# Fitting a minibinder to a bacterial DUF1573 domain

A strand-borne phenylalanine is the landmark of this site on a bacterial DUF1573 domain-containing protein. Around it lie hydrophobic side chains, serines and glutamates.

Target sequence: MKIKHCRELIITLISLTFFISCDYGTKKIAKSEISDKEYDFGEISISDSIVHSFFIKNSSTTPLKIYEVASSCGCTTTNFTKTNIGLNEHASIQVVFKPDRKGYIEKSIIVETNTDPPFNVFYLKGIVK

Starting minibinder, 77 residues: QPPESEAEREVRETMEYLIEKLAKALRRGGGKRRAIRAQLERLRRFRRYARKNPKPPAEVYRFILRRIERQILRLLD

A model of the two together, with the target as the first chain:
Amino acid sequence: MKIKHCRELIITLISLTFFISCDYGTKKIAKSEISDKEYDFGEISISDSIVHSFFIKNSSTTPLKIYEVASSCGCTTTNFTKTNIGLNEHASIQVVFKPDRKGYIEKSIIVETNTDPPFNVFYLKGIVK
Amino acid sequence: QPPESEAEREVRETMEYLIEKLAKALRRGGGKRRAIRAQLERLRRFRRYARKNPKPPAEVYRFILRRIERQILRLLD
Repeated sequence: MKIKHCRELIITLISLTFFISCDYGTKKIAKSEISDKEYDFGEISISDSIVHSFFIKNSSTTPLKIYEVASSCGCTTTNFTKTNIGLNEHASIQVVFKPDRKGYIEKSIIVETNTDPPFNVFYLKGIVK
Repeated sequence: QPPESEAEREVRETMEYLIEKLAKALRRGGGKRRAIRAQLERLRRFRRYARKNPKPPAEVYRFILRRIERQILRLLD
């Protein structure tokens, strides 16, 4: 094989390797559908607690992953689906709210996913008596 | 326009610090380049989103950013 052909073959192999590596290294973006971003728990006493789950549906063939969940205060704890989910499957974010004060409550829960936009905000609201 | 709150400033400054730190680490290379690039893209998407979406209180952005920061510092350790 001529030196010119060996050099072009090496360049081609590098391109193929880069293309394969790019596929494995590129993070794919899923699409989501969310039916309910708000939950109104009505009226509860300060001695009560609220357990509610929000859901994110994967509307794409790209696996959907929840990376992180954060809330507006420490009085709210969250548990969420840790695994990738497939097309038409649901990821869940369970929110446990234990009131630490009386009055009107509105808590924001921000969820990071491999979607565009990368964040979705959920709200837990009601009155604590 | 109201002045930037303390929480808003902390989010902005922390995010810019981490983006710069990751960019420097990426330029130095090493065995963690793919993971470092992924975190850099994650933070750039976060910055773009936060600039456009002020409705969540800055304290919420600060809480999730602190979780991200811990992950990045472990990666770079």

The binder meets that landmark, target Phe119, and its surroundings with helices 2 and 3 and their connecting loop. All structures and binding effects here are computed, and would need experiments to confirm them.

## Trial 1

Problem: What do F46W in helix 2 and I68N in helix 3 do to the starting design?

Solution: They are expected to reduce affinity, so the start remains the current lead. Binder Phe46 rests on target Phe119, while binder Ile68 grazes target Glu112. The variant cannot be placed reliably; either the bulkier ring or the polar asparagine may fit poorly.

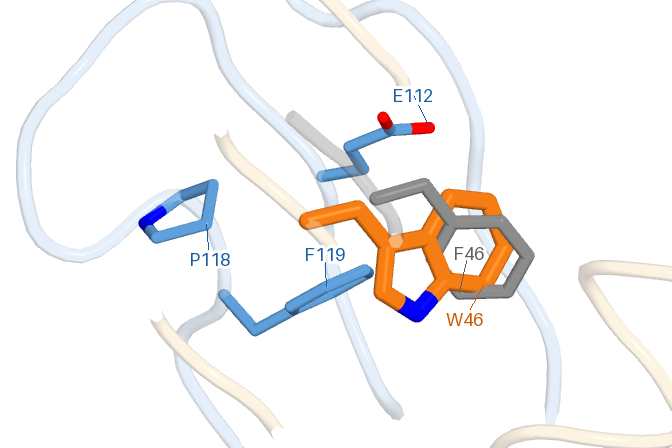
F46W near target Glu112, Pro118 and Phe119, with the old side chain gray, the new one orange and target residues blue. Only one of the repeated predictions is pictured each time, with dashes for its possible hydrogen bonds; the text counts only contacts that most of the models share.

## Trial 2

Problem: How does helix 3 respond to I64R and R67K?

Solution: This pair is expected to reduce affinity sharply. Binder Ile64 lies against target Glu68, Ala70, Ile110 and Phe119, and binder Arg67 forms a salt bridge with that glutamate. No dependable complex emerges. Burying a charge in a largely hydrophobic patch is a likely cost, though the lysine may contribute.

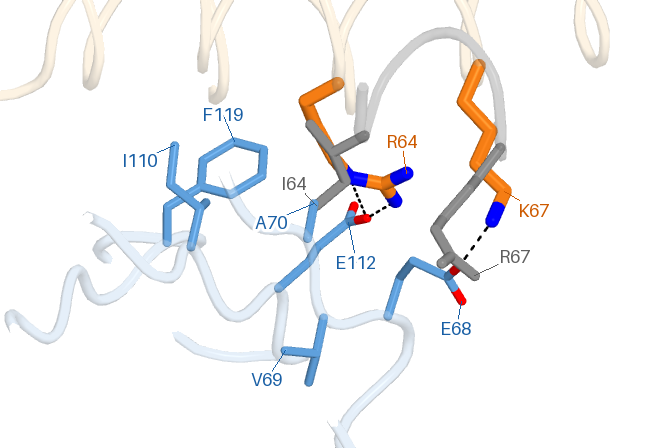
I64R and R67K with target Glu68, Ala70, Ile110 and Phe119.

## Trial 3

Problem: What follows from the leucine edits Y49L and Q71L?

Solution: Reduced affinity is expected. Binder Tyr49 in helix 2 covers target Pro117, Pro118 and Phe119, and binder Gln71 in helix 3 hydrogen-bonds to target Glu68. The new arrangement is uncertain, but leucine offers neither a flat ring nor a side-chain hydrogen bond, which may explain the loss.

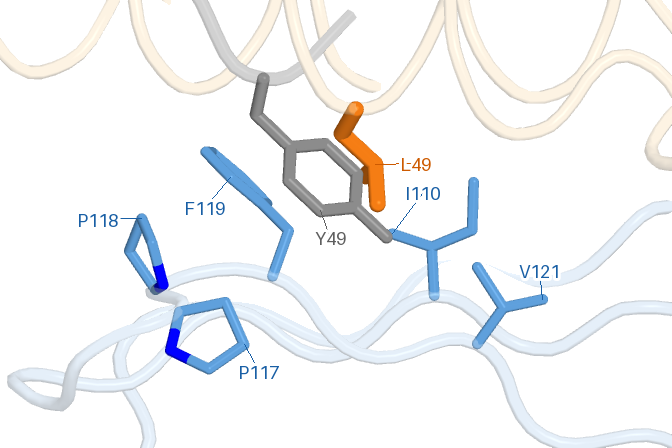
Y49L beside target Pro117, Pro118 and Phe119.

## Trial 4

Problem: What about R34Y in helix 2 with P57H in the loop?

Solution: Predicted affinity is about the same, and neither edit is kept. Binder Tyr34 brushes target Asp23, and binder His57 reaches target Val121, whereas the proline only grazed target Ser108. Binder Pro56 loses Val121, binder Arg45 loses a hydrogen bond to the backbone of target Thr115, and binder Arg42 gains target Tyr67. These shifts may cancel out.

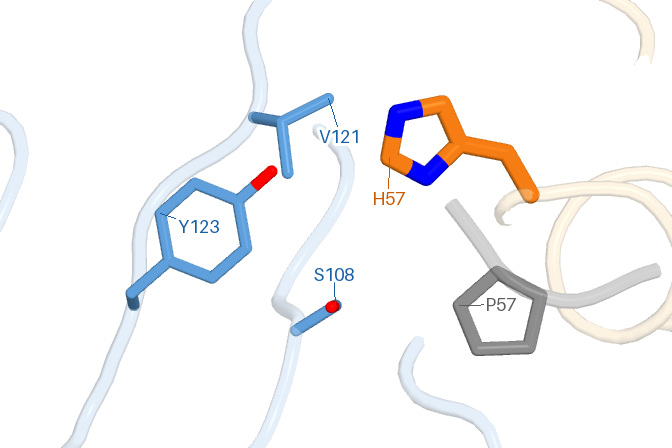
P57H with target Ser108, Val121 and Tyr123.

## Trial 5

Problem: How does the loop edit P56I fare alone?

Solution: It is expected to enhance affinity and joins the current lead. Both old and new side chains contact target Val121, so the contacts alone do not explain the gain. Isoleucine may fit the valine more closely, or removing proline may relax the loop.

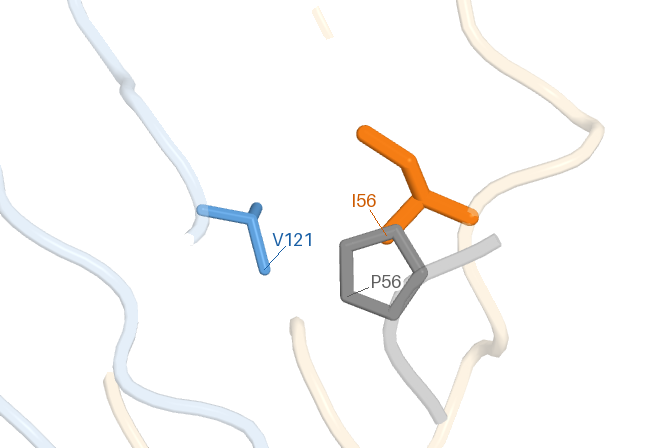
P56I next to target Val121.

## Trial 6

Problem: What happens with R42L in helix 2 and F63S in helix 3?

Solution: A large reduction in affinity is expected, and the variant's position is unresolved. Binder Arg42 forms a salt bridge with target Glu112, while binder Phe63 leans on target Ser71 and Ser72. Leucine cannot pair with a charge, a plausible cost, although the ring disappears at the same time.

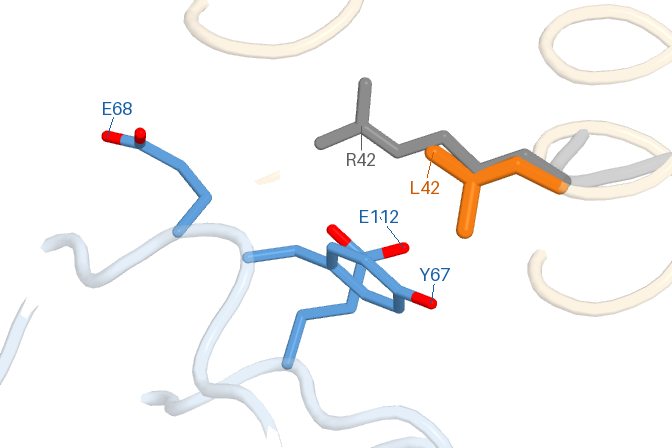
R42L, overlaid on the earlier design's pose, near target Tyr67, Glu68 and Glu112.

## Trial 7

Problem: What if R42H accompanies I56Y?

Solution: Together they are expected to reduce affinity greatly, with no trustworthy placement. Histidine, shorter than arginine and mostly neutral, probably cannot sustain the bridge to target Glu112. Tyrosine may also be too bulky where binder Ile56 meets target Val121.

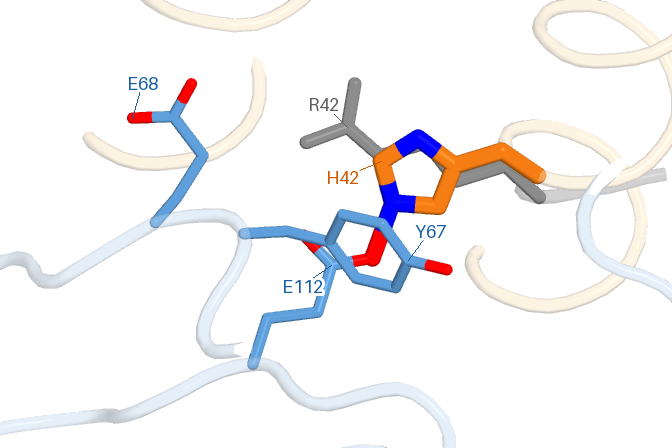
R42H with target Tyr67, Glu68 and Glu112.

## Trial 8

Problem: What do I64M and I68F, a turn apart on helix 3, change?

Solution: They are expected to enhance affinity greatly, and both enter the current lead. Binder Met64 keeps the isoleucine's partners and adds target Val111. Binder Phe68 presses against target Glu112 and Phe119, where isoleucine only grazed the glutamate.

Fuller hydrophobic packing appears to outweigh losses on helix 2, where binder Arg45 and Tyr49 lose their packing against target Pro118, and the arginine its hydrogen bond to target Thr115. Neither edit can be credited separately.

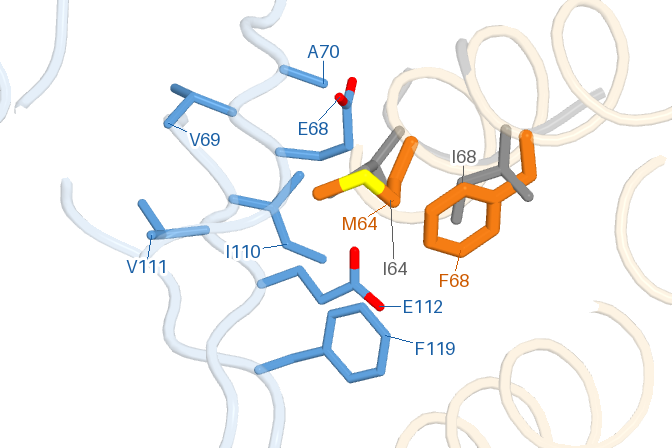
I64M and I68F among target Ile110, Val111, Glu112 and Phe119.

## Trial 9

Problem: How do E6P in helix 1 and M64R perform?

Solution: Expected affinity falls steeply, and the model finds no convincing complex. Binder Glu6 has no lasting target contact, though proline could disturb its helix. As in trial 2, the likelier difficulty is a charge at binder position 64, facing target Ile110 and Phe119.

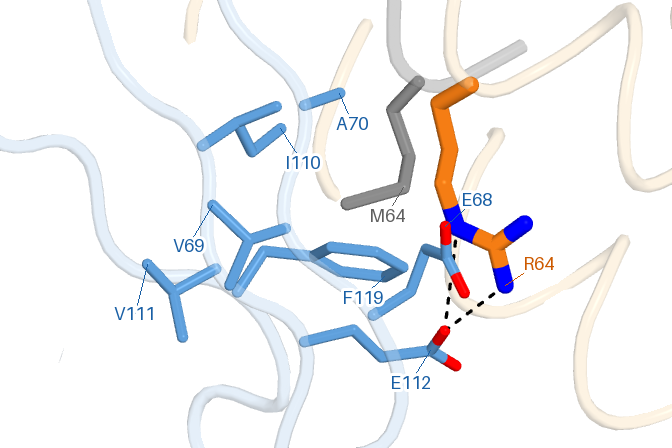
M64R near target Ala70, Ile110, Val111 and Phe119.

## Trial 10

Problem: What does R34Y do by itself?

Solution: It is expected to leave affinity essentially unchanged and is not carried forward. Neither arginine nor tyrosine at binder position 34 holds a steady contact here, which fits a position outside the interface.

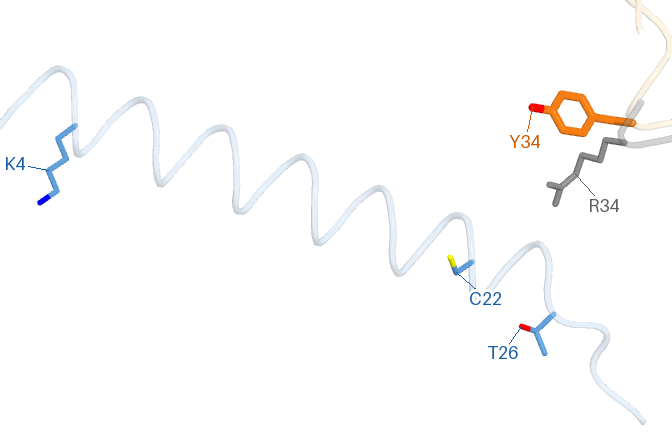
R34Y with target Lys4, Cys22 and Thr26.

## Trial 11

Problem: What results from M64E and R67T?

Solution: These edits are expected to reduce affinity severely, leaving the bound geometry unclear. Glutamate would put a negative charge in the hydrophobic seat of binder Met64, close to acidic target Glu68. Threonine also removes binder Arg67, which bridges to that acid and hydrogen-bonds to the backbone of target Val69. Either change could be costly.

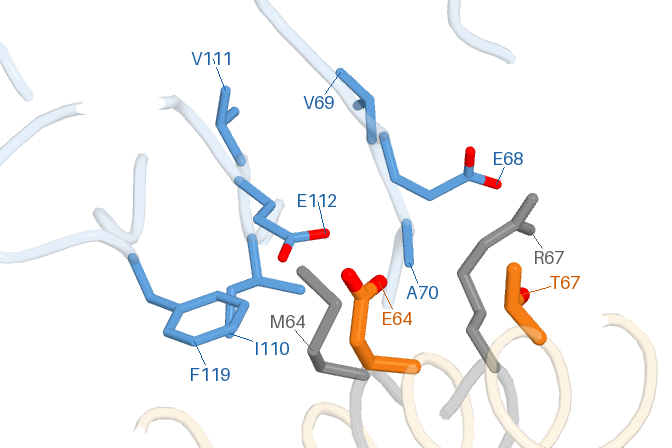
M64E and R67T beside target Glu68, Val69, Ala70 and Ile110.

## Trial 12

Problem: How do E41D in helix 2 and F63W compare with the current lead?

Solution: They are expected to reduce affinity. Binder position 41 makes no steady contact with either acid. Binder Trp63 keeps target Ser71 and Ser72 but loses the phenylalanine's contact with target Ala70. Binder Val60 and Met64 lose target Val121 and Val111 respectively, so the larger ring may be nudging helix 3 aside.

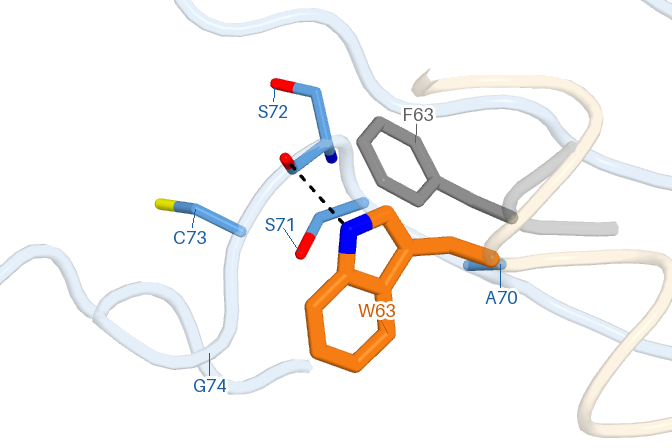
F63W alongside target Ala70, Ser71 and Ser72.

## Trial 13

Problem: What comes of E59D and F63A in helix 3?

Solution: Enhanced affinity is expected, and the current lead takes both edits. Binder Ala63 only skims target Ala70 and Ser71, and binder Asp59 makes a faint new contact with target Ser72. Meanwhile binder Val60 trades target Val121 for Ser72 and Ile109. Removing the ring may let the helix settle closer, although the aspartate could share the credit.

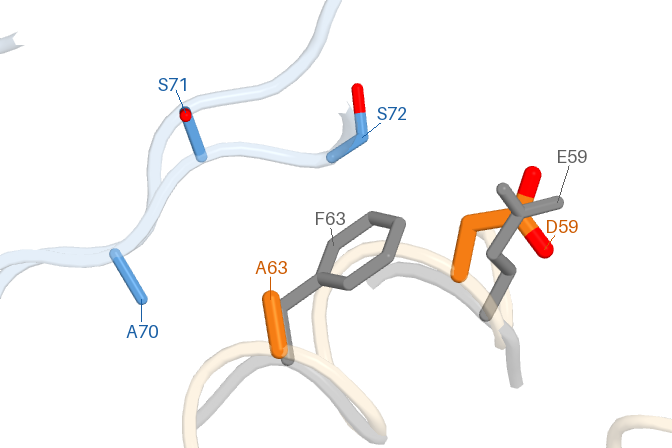
F63A and E59D with target Ala70, Ser71 and Ser72.

## Trial 14

Problem: What is the effect of Y49I with R67Y?

Solution: The combination is expected to reduce affinity substantially, and its new contacts are uncertain. Binder Tyr49 lies on target Pro117 and Phe119, and isoleucine may replace its ring poorly. Tyrosine at binder position 67 cannot reproduce the salt bridge to target Glu68.

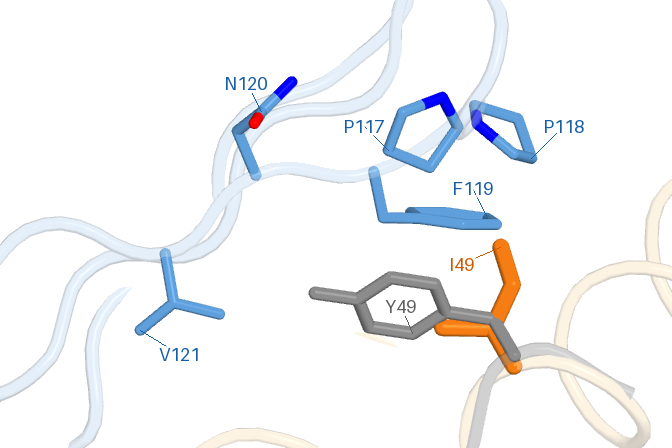
Y49I, overlaid on the earlier design's pose, near target Pro117, Pro118 and Phe119.

## Trial 15

Problem: How do R45Y in helix 2 and P57D in the loop fare?

Solution: They are expected to reduce affinity. Binder Tyr45 settles on target Pro118 and Phe119, which the arginine merely brushed, and binder Asp57 stays as peripheral as the proline. However, binder Tyr49, Val60 and Met64 lose target Pro117, Ser72 and Phe119 respectively. The new packing seems to come at the expense of the old.

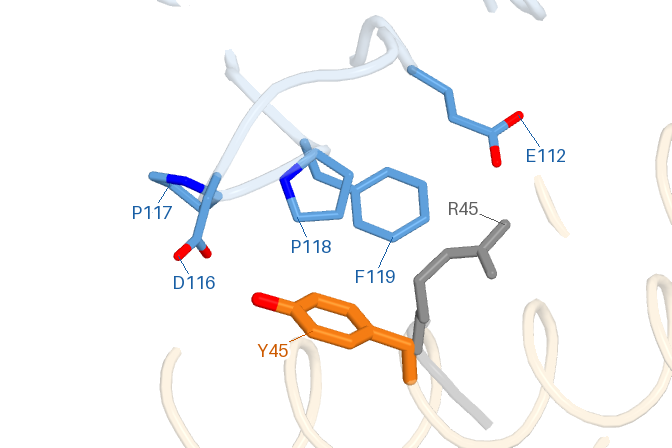
R45Y with target Glu112, Pro117, Pro118 and Phe119.

## Trial 16

Problem: What happens when R42A and I56V shorten two side chains?

Solution: Affinity is expected to drop. Binder Ala42 scarcely reaches target Glu112 and the salt bridge is gone, while binder Val56 still meets target Val121. The lost charge pair is the likelier cause, consistent with trials 6 and 7.

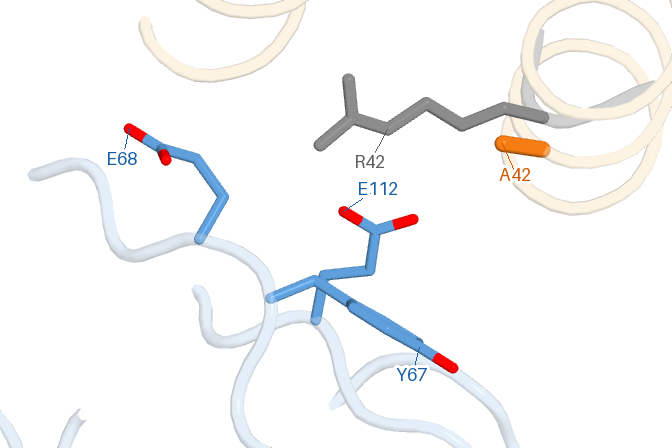
R42A near target Tyr67, Glu68 and Glu112.

## Trial 17

Problem: What do F46L and P57M do together?

Solution: They are expected to reduce affinity sharply. Binder Leu46 keeps target Phe119 and adds Glu112 and Pro118, and binder Met57 also reaches Phe119. Yet binder Arg42 loses its packing against target Glu112, and binder Val60 leaves target Ser72 and Ile109. Crowding around the target's ring may displace these neighbours.

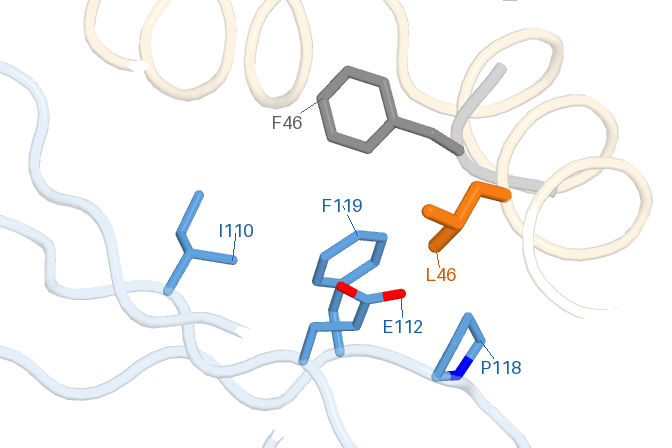
F46L among target Ile110, Glu112, Pro118 and Phe119.

## Trial 18

Problem: What if F46L is paired with V60L instead?

Solution: Expected affinity holds about level, and the current lead stands. Binder Leu46 retains target Phe119, and binder Leu60 adds target Val121 to the valine's partners. Binder Arg42 and Arg67 lose packing against target Glu112 and Ala70 respectively. Leucine at binder position 46 thus seems tolerable here, suggesting that the loss in trial 17 involves P57M.

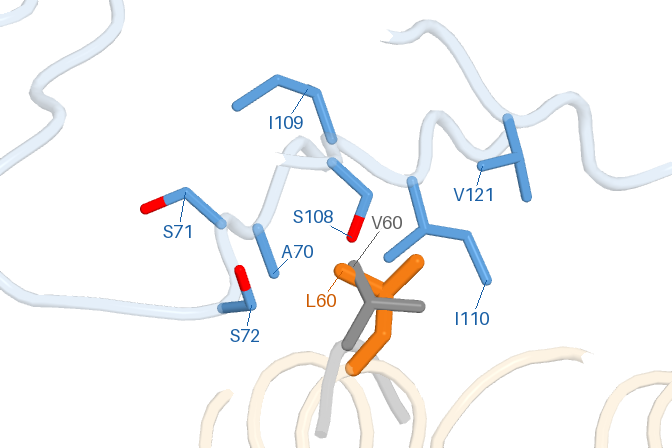
V60L with target Ser71, Ser72, Ser108, Ile109, Ile110 and Val121.

## What this target wants from a binder

The best design comes from trial 13 and carries P56I, E59D, F63A, I64M and I68F. Together these edits are expected to enhance affinity greatly over the start, and the interface is modelled with confidence.

Final sequence: QPPESEAEREVRETMEYLIEKLAKALRRGGGKRRAIRAQLERLRRFRRYARKNPKIPADVYRAMLRRFERQILRLLD

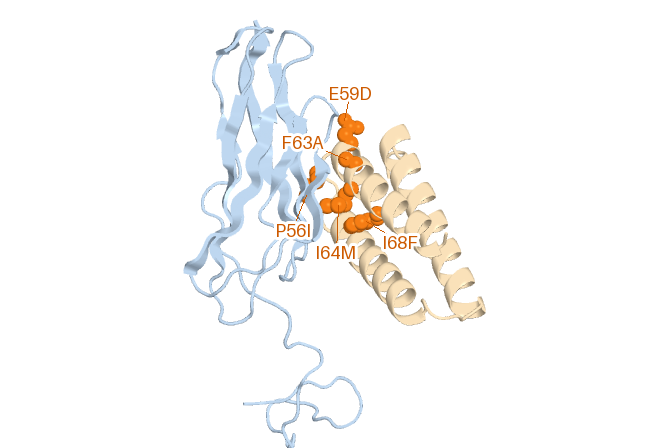
The final complex, with the target pale blue, the binder pale orange and side chains that differ from the start as orange spheres.

The predictions favor a hydrophobic centre, with binder Phe46, Tyr49, Met64 and Phe68 surrounding target Phe119, and binder Val60, Tyr61 and Met64 covering target Ile110. The Met64 and Phe68 pair brings the largest computed gain. The models also prefer isoleucine to proline at binder position 56, against target Val121, and a small Ala63 together with Asp59 beside the target's serines.

At the rim, they favor polar partners for the acids: binder Arg42 for target Glu112, and binder Arg67 and Gln71 for target Glu68. They disfavor replacing those partners or binder Tyr49, placing a charge at binder position 64, or adding tryptophan at 46 or 63, although each warning rests on paired edits. In these models, a new contact is worth judging by what it displaces.